Designing a minibinder for a Mycolicibacterium serine/threonine protein kinase

The starting design was a 69-residue minibinder of helices and strands, and the model could not place it on the target with any certainty. The target was a serine/threonine protein kinase from Mycolicibacterium, possibly just one domain of it. All structures here were computed, and every statement about binding came from a prediction of the interface, with nothing measured.

Target sequence: MFAIAAALASALVLGGDDTPSSRSPLAAPAQSSEPTGPSQAGRSTAAVDGVSGTDSRGFVGHSARCDSSSSPVALIRTAQSLAIICQTTSGDFYYRGERLRDGANLEIRNAQRSGPGFVAVNPADGARYAVMPDLLTISSNGRVDSSESALEYGAAQ

Starting binder sequence: SPEVEELFNLFVELSNREDSTEDFEYEAGGVELFRRDGELYVRYEGTLMSAAQFDPPQMRRFLERVLPQ

Computed backbone of the complex, before any changes:
């Protein structure tokens, strides 16, 4: 039986808003937000706003990332977990999750849209992973194994 | 089941060799056990799971459930 969220650490507020009541406008961000050329040829690309510590493939330094040929469509960070929904070039979705306390990770190739979010079912044990804007839920055998509030959530259109 | 015993014994052996980082891959009965970038994984029906999620009893139960007996 497999579940991504095993730690019961209370909401780990990463110092949430570090002492500054405002974002310090440091030197220009290191990311490529400056238009150094025509942005992506004007095509709308799914860029997920609202989730920190990411690049165009997902969570930097973590396993919750998309393959290079896939695009992120939803990301969630909780106190215990990272999870991402990726879309392949053929339009299929897959799920990747990571347990923060030890880096254990999971990939489920068959994810589907479900209401405002996505659901993936692990065929090895039937566990259901629901990535919703406010909540990451893992359930099996009719019981909720984990229900983790979103610290950050973002979805592409 | 010889496939269950083979995969289970390999899982235990590889888990106990924590200093081994050599890439490795073995597959039996639709279950893949492999090491990549120093991490041990199990793949089954398109689902990839860190082997660290399993203790030995959990791994045996999983293999007995999913492999032909």
């Amino acid at each position: 039986m497999f579940a991504i969220a095993a730690a019961l650490a209370s909401a780990l507020v990463l110092g949430g808003d570090d002492t500054p009541s405002s974002r310090s406008p440091l030197a220009a961000p290191a990311q490529s937000s400056e238009p150094t050329g025509p942005s992506q040829a004007g095509r709308s690309t799914a860029a997920v706003d609202g989730v920190s510590g990411t690049d165009s493939r997902g969570f930097v330094g973590h396993s919750a990332r998309c393959d290079s040929s896939s695009s992120p469509v939803a990301l969630i960070r909780t106190a215990q977990s990272l999870a991402i929904i990726c879309q392949t070039t053929s339009g299929d979705f897959y799920y990747r999750g990571e347990r923060l306390r030890d880096g254990a990770n999971l990939e489920i190739r068959n994810a589907q849209r479900s209401g405002p979010g996505f659901v993936a079912v692990n065929p090895a044990d039937g566990a259901r992973y629901a990535v919703m804007p406010d909540l990451l839920t893992i359930s099996s055998n009719g019981r909720v194994d984990s229900s983790e509030s979103a610290l950050e959530y973002g979805a592409a259109q | 089941s010889p496939e269950v015993e083979e995969l289970f014994n390999l899982f235990v052996e590889l888990s106990n060799r924590e200093d081994s980082t050599e890439d490795f891959e073995y597959e039996a009965g639709g279950v893949e056990l492999f090491r990549r970038d120093g991490e041990l994984y199990v793949r089954y029906e398109g689902t990839l799971m860190s082997a660290a999620q399993f203790d030995p009893p959990q791994m045996r139960r999983f293999l007995e459930r999913v492999l032909p007996q």

Each variant was compared with the parent sequence, meaning the best design up to that point. Substitutions were always in the binder.

The first variant had arginine in place of Leu48 and tyrosine in place of Ser50, both in the fourth strand and neither with known contacts. Per the model, binding moved downward. Its position remained uncertain, so no contacts explained the drop.

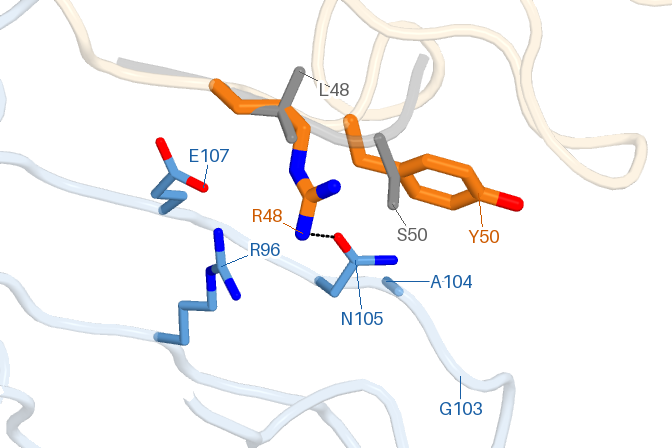
Arginine and tyrosine (orange) in place of Leu48 and Ser50 (gray), with target residues including Ala104, Asn105 and Glu107 (blue). Throughout, dashed lines are the polar contacts of just the one model drawn; the text goes by what most predictions agree on, which may be fewer bonds.

Histidine in place of Tyr41, in the third strand, came with isoleucine in place of Glu45, in the following loop. Neither original had an established partner. The pair was predicted to destabilize the complex, and again there was no reliable placement to interpret.

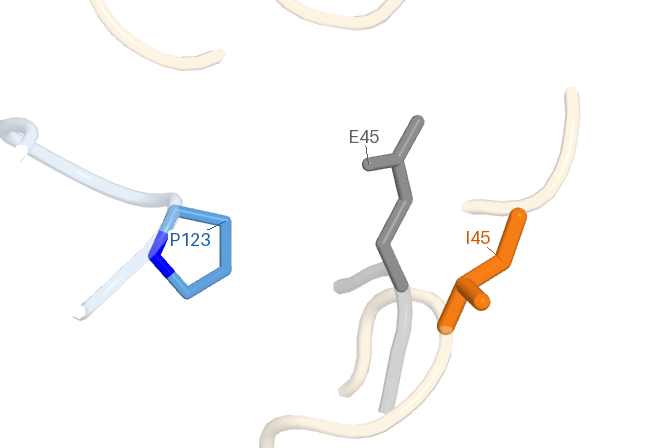
Isoleucine in place of Glu45, with target Pro123.

Another variant combined threonine in place of Met49, in the fourth strand, with leucine in place of Arg65, in the second helix, both without defined contacts. Predicted affinity went down. The binder still had no settled position, and the two effects could not be separated.

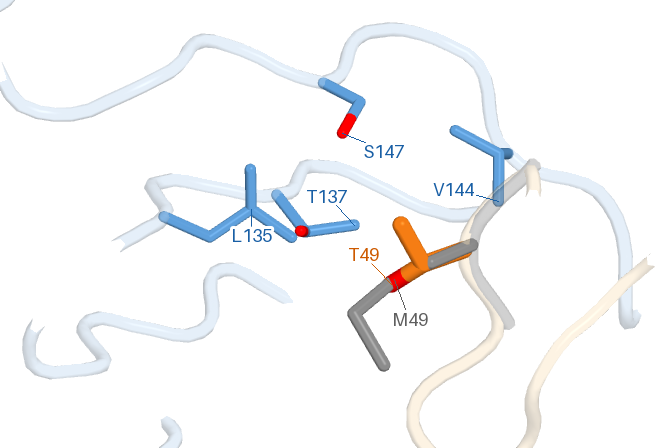
Threonine in place of Met49, with the parent overlaid on the new pose and target Leu135, Thr137, Val144 and Ser147.

Threonine in place of Leu48 was paired with arginine in place of Pro56, in the second helix, where contacts were likewise unknown. In silico, affinity improved, and this became the parent sequence. The binder now had a defined position, with a backbone hydrogen bond between Thr48 and target Glu107, while Arg56 had no consistent partner. Threonine favors strands and may have helped the fourth strand pair with the target's, but neither substitution was tested alone.

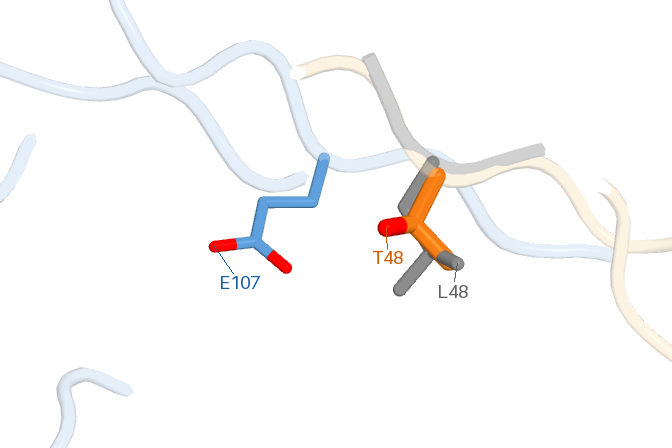
Threonine in place of Leu48, with the parent overlaid on the new pose and target Glu107.

Next came leucine in place of Tyr44, a third-strand residue that rested against target Pro123 and Ala124. The predicted verdict was impaired binding, and the placement became uncertain again. Aromatic rings stack well against proline, and leucine probably covered this patch less well.

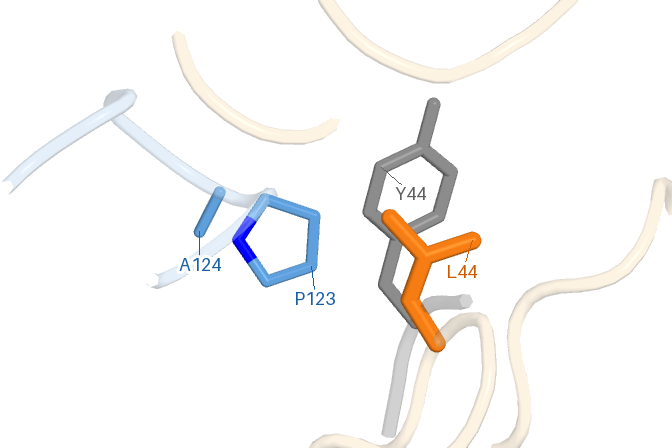
Leucine in place of Tyr44, with target Pro123 and Ala124.

Valine was tried in place of Ser50, which touched target Ala104 and hydrogen-bonded to Asn105 through backbone and side-chain atoms. The binder ended up much weaker in the prediction and lost its defined position. Valine lacks a hydroxyl and is bulkier, so it may have disrupted this polar part of the strand pairing.

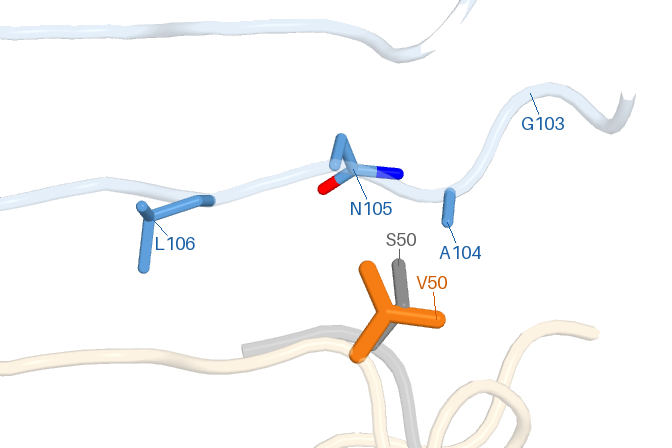
Valine in place of Ser50, overlaid on the parent's pose, with target Gly103 through Leu106.

Arginine in place of Ser15 changed a first-helix residue with no lasting target contact. Per the model, binding moved neither up nor down appreciably, and the parent was kept. The pose shifted, but arginine found no regular partner either, suggesting a position outside the interface.

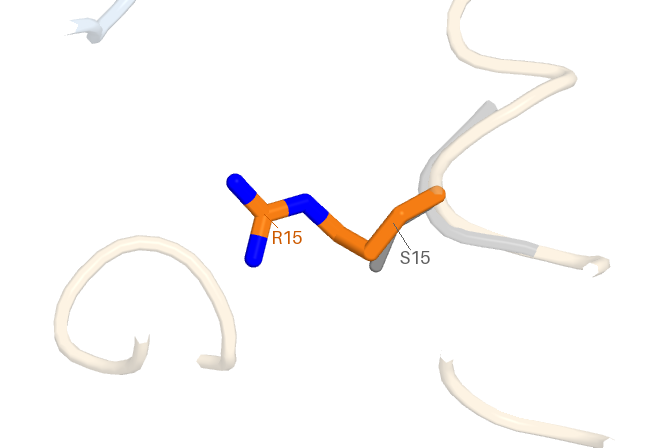
Arginine in place of Ser15, with the parent overlaid on the new pose and no target residue near enough to draw.

Methionine went in place of Phe54, a loop residue after the fourth strand that did not consistently reach the target. This was predicted to stabilize the complex greatly, and it was carried forward. Met54 met the target's helical Leu8 and the binder shifted, so that Gln53 engaged target Asp102 and Val66 reached Ala124. The binder's Tyr44 lost contact with target Pro123, Met49 with Ala124, and Ser50 with Ala104. A flexible side chain may have let the loop settle better than the rigid ring did.

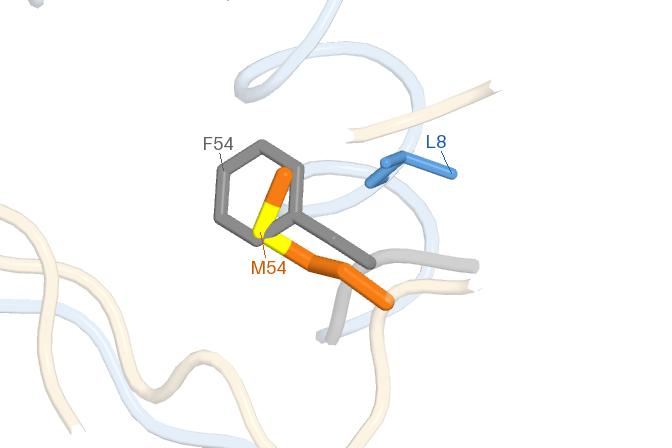
Methionine in place of Phe54, with the parent overlaid on the new pose and target Leu8.

Glycine in place of Gln53 removed a loop side chain at a position that hydrogen-bonded to the backbone of target Asp102 and lay against Asp102 and Ala104. Predicted affinity went down sharply. Glycine only grazed target Arg99, so the likely cost was the lost polar anchor, perhaps along with a floppier loop.

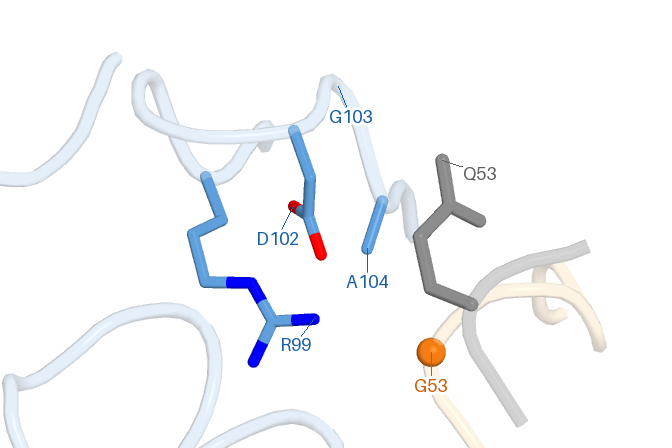
Glycine in place of Gln53, with target Arg99, Asp102 and Ala104.

Tryptophan was put in place of Thr47, a fourth-strand residue lying against target Asn122 and Pro123. In silico, affinity declined steeply. The binder took a different pose, with tryptophan against target residues including Arg99, Leu106, Tyr129 and Ile138. The ring was probably too large for the original site, and its broad new contacts did not compensate.

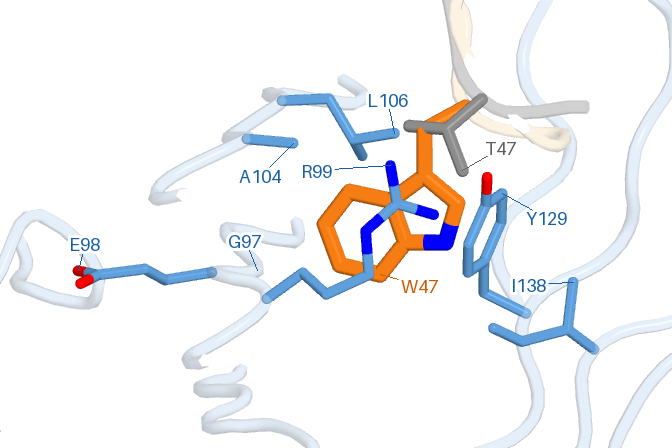
Tryptophan in place of Thr47, with the parent overlaid on the new pose and target residues including Arg99, Leu106, Tyr129 and Ile138.

Leucine in place of Ala52 enlarged a loop residue that had no regular target partner. The model's verdict was severely impaired binding. Leu52 and Ser50 reached target Ala104, but Gln53 left Asp102 and touched Leu8. The added bulk seemed to displace that anchor.

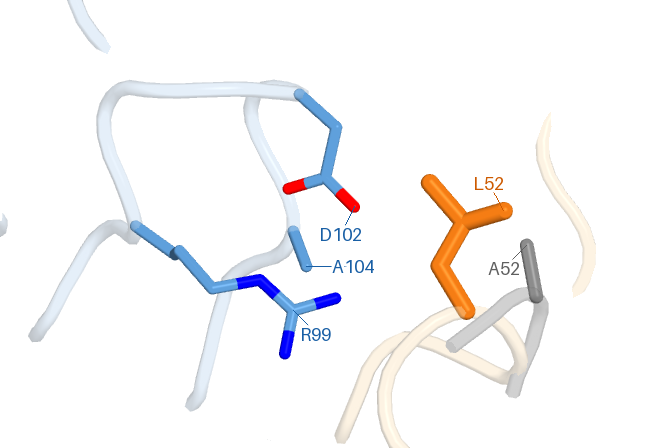
Leucine in place of Ala52, with the parent overlaid on the new pose and target Arg99, Asp102 and Ala104.

Alanine was tried in place of Gly46, the loop residue whose backbone hydrogen-bonded to that of target Arg109. The binder came out far weaker by prediction. That bond survived, but the pose shifted: Ser50 gained contacts with target Ala104 and Asn105, Met54 touched Phe2, and Gln53 again lost Asp102. This turn may need a backbone shape that glycine adopts more easily.

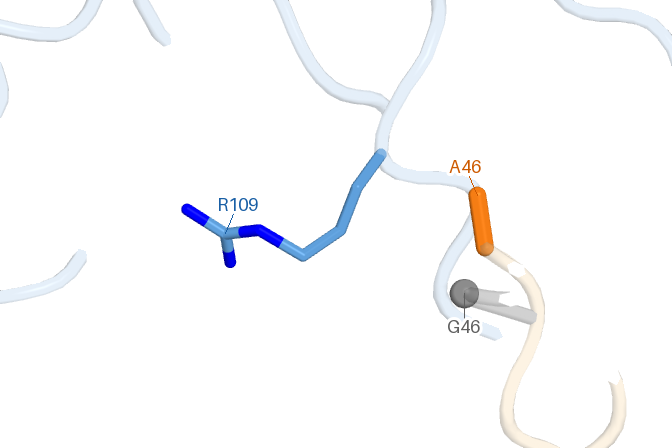
Alanine in place of Gly46, with the parent overlaid on the new pose and target Arg109.

Lysine in place of Glu45, which touched target Pro123, was combined with glycine in place of Gln53, the partner of target Asp102 and Ala104. Per the model, binding moved far downward. Lys45 still touched Pro123, but Gly53 only skimmed the target, and the hydrogen bonds from Gly46 to target Arg109 and from Arg65 to target Ala124 disappeared. Glycine alone had already been very costly, leaving lysine's share unclear.

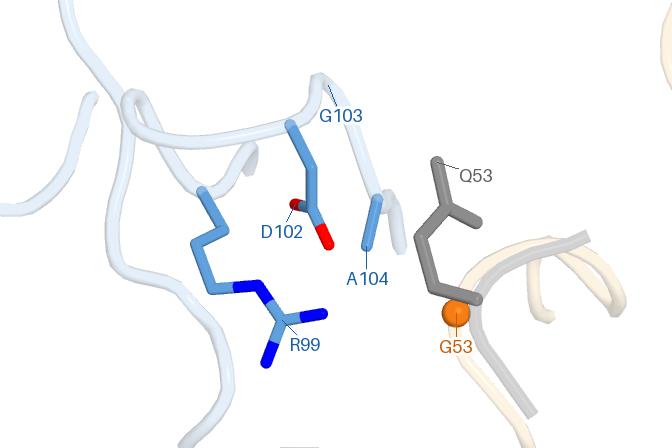
Glycine in place of Gln53 in the double variant, with target Arg99, Asp102 and Ala104.

Leucine in place of Val66 lengthened a second-helix side chain that sat against target Ala124. The predicted outcome was a less stable complex. Leucine kept that contact, while Tyr44 gained target Pro123 and Ser50 touched Asn105, so the contacts did not explain the decline.

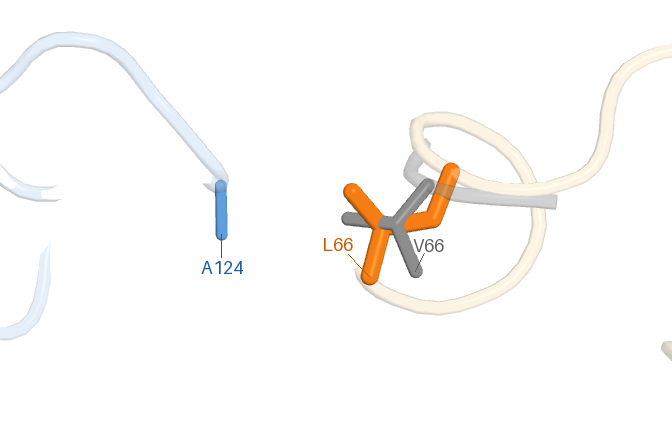
Leucine in place of Val66, with target Ala124.

Alanine in place of Thr47 trimmed the side chain next to target Asn122 and Pro123. Predicted affinity went up, and this became the parent sequence. Ala47 touched only Pro123, and a shift in pose brought Tyr44 back against that proline. A small nonpolar group probably let the surfaces fit more closely.

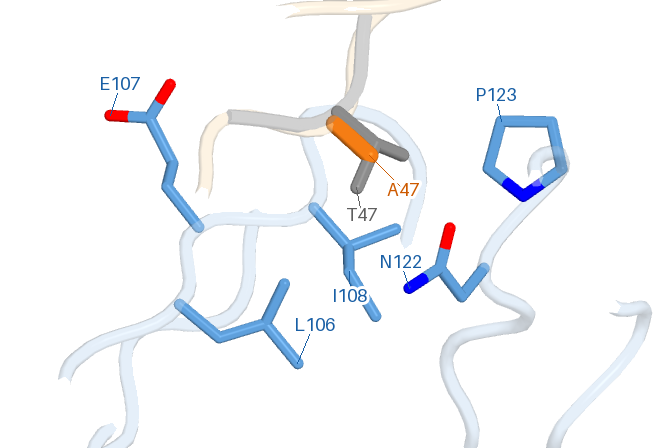
Alanine in place of Thr47, with target residues including Leu106, Asn122 and Pro123.

Serine in place of Ala47 added a hydroxyl to the residue touching target Pro123. In silico, affinity declined greatly. Ser47 kept that contact and hydrogen-bonded to the backbone of target Arg109, but Gly46 lost its own bond there. In the shifted pose, Tyr44 left target Ala124 and Gln53 lost its bond to Asp102, despite new contacts elsewhere. The hydroxyl may have competed with Gly46, whereas threonine's extra methyl may have held its hydroxyl in another orientation.

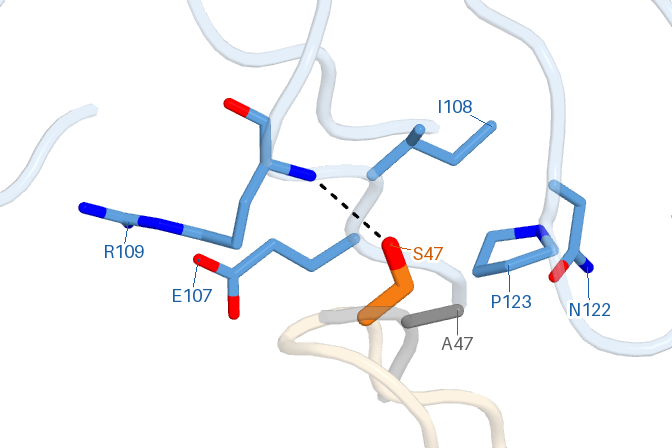
Serine in place of Ala47, with target residues including Arg109, Asn122 and Pro123.

The best design carried alanine in place of Thr47, threonine in place of Leu48, methionine in place of Phe54 and arginine in place of Pro56. It was predicted to bind far better than the start, with a confidently modelled interface.

Final binder sequence: SPEVEELFNLFVELSNREDSTEDFEYEAGGVELFRRDGELYVRYEGATMSAAQMDRPQMRRFLERVLPQ

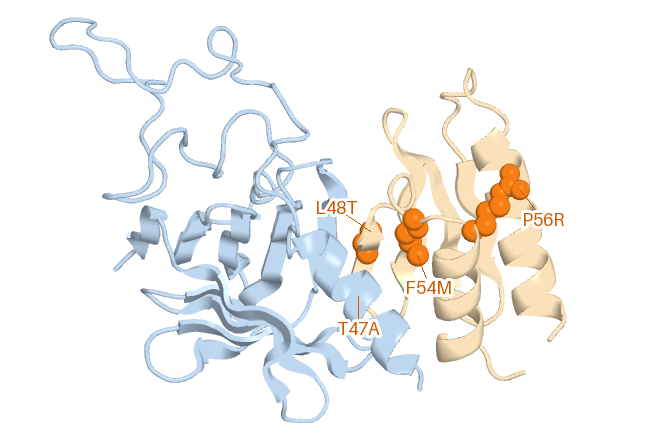
The final complex, with the target in pale blue, the binder in pale orange and the side chains that differ from the start as orange spheres.

Overall, the predictions favored a binder strand paired along the target's, with backbone hydrogen bonds from Gly46, Thr48 and Ser50 to target Arg109, Glu107 and Asn105, respectively, and Met49 against target Leu106. Beside it, the binder's Tyr44, Glu45 and Ala47 covered target Pro123. Tyr44, Phe62 and Val66 lay against target Ala124, and Arg65 bonded to that residue's backbone while touching Asp125. At the strand's other end, Gln53 held the backbone of target Asp102. Methionine was preferred at binder position 54, although its Leu8 contact was not among those of the final interface.

The favored binder side chains were aromatic at 44, glycine at 46, small and nonpolar at 47, small and polar at 50, and a long hydrogen-bonding one at 53. The predictions argued against added bulk at 46, 47, 50, 52 or 66, serine at 47, and glycine at 53. New contacts did not make up for losing the Asp102 anchor in any variant that gave it up.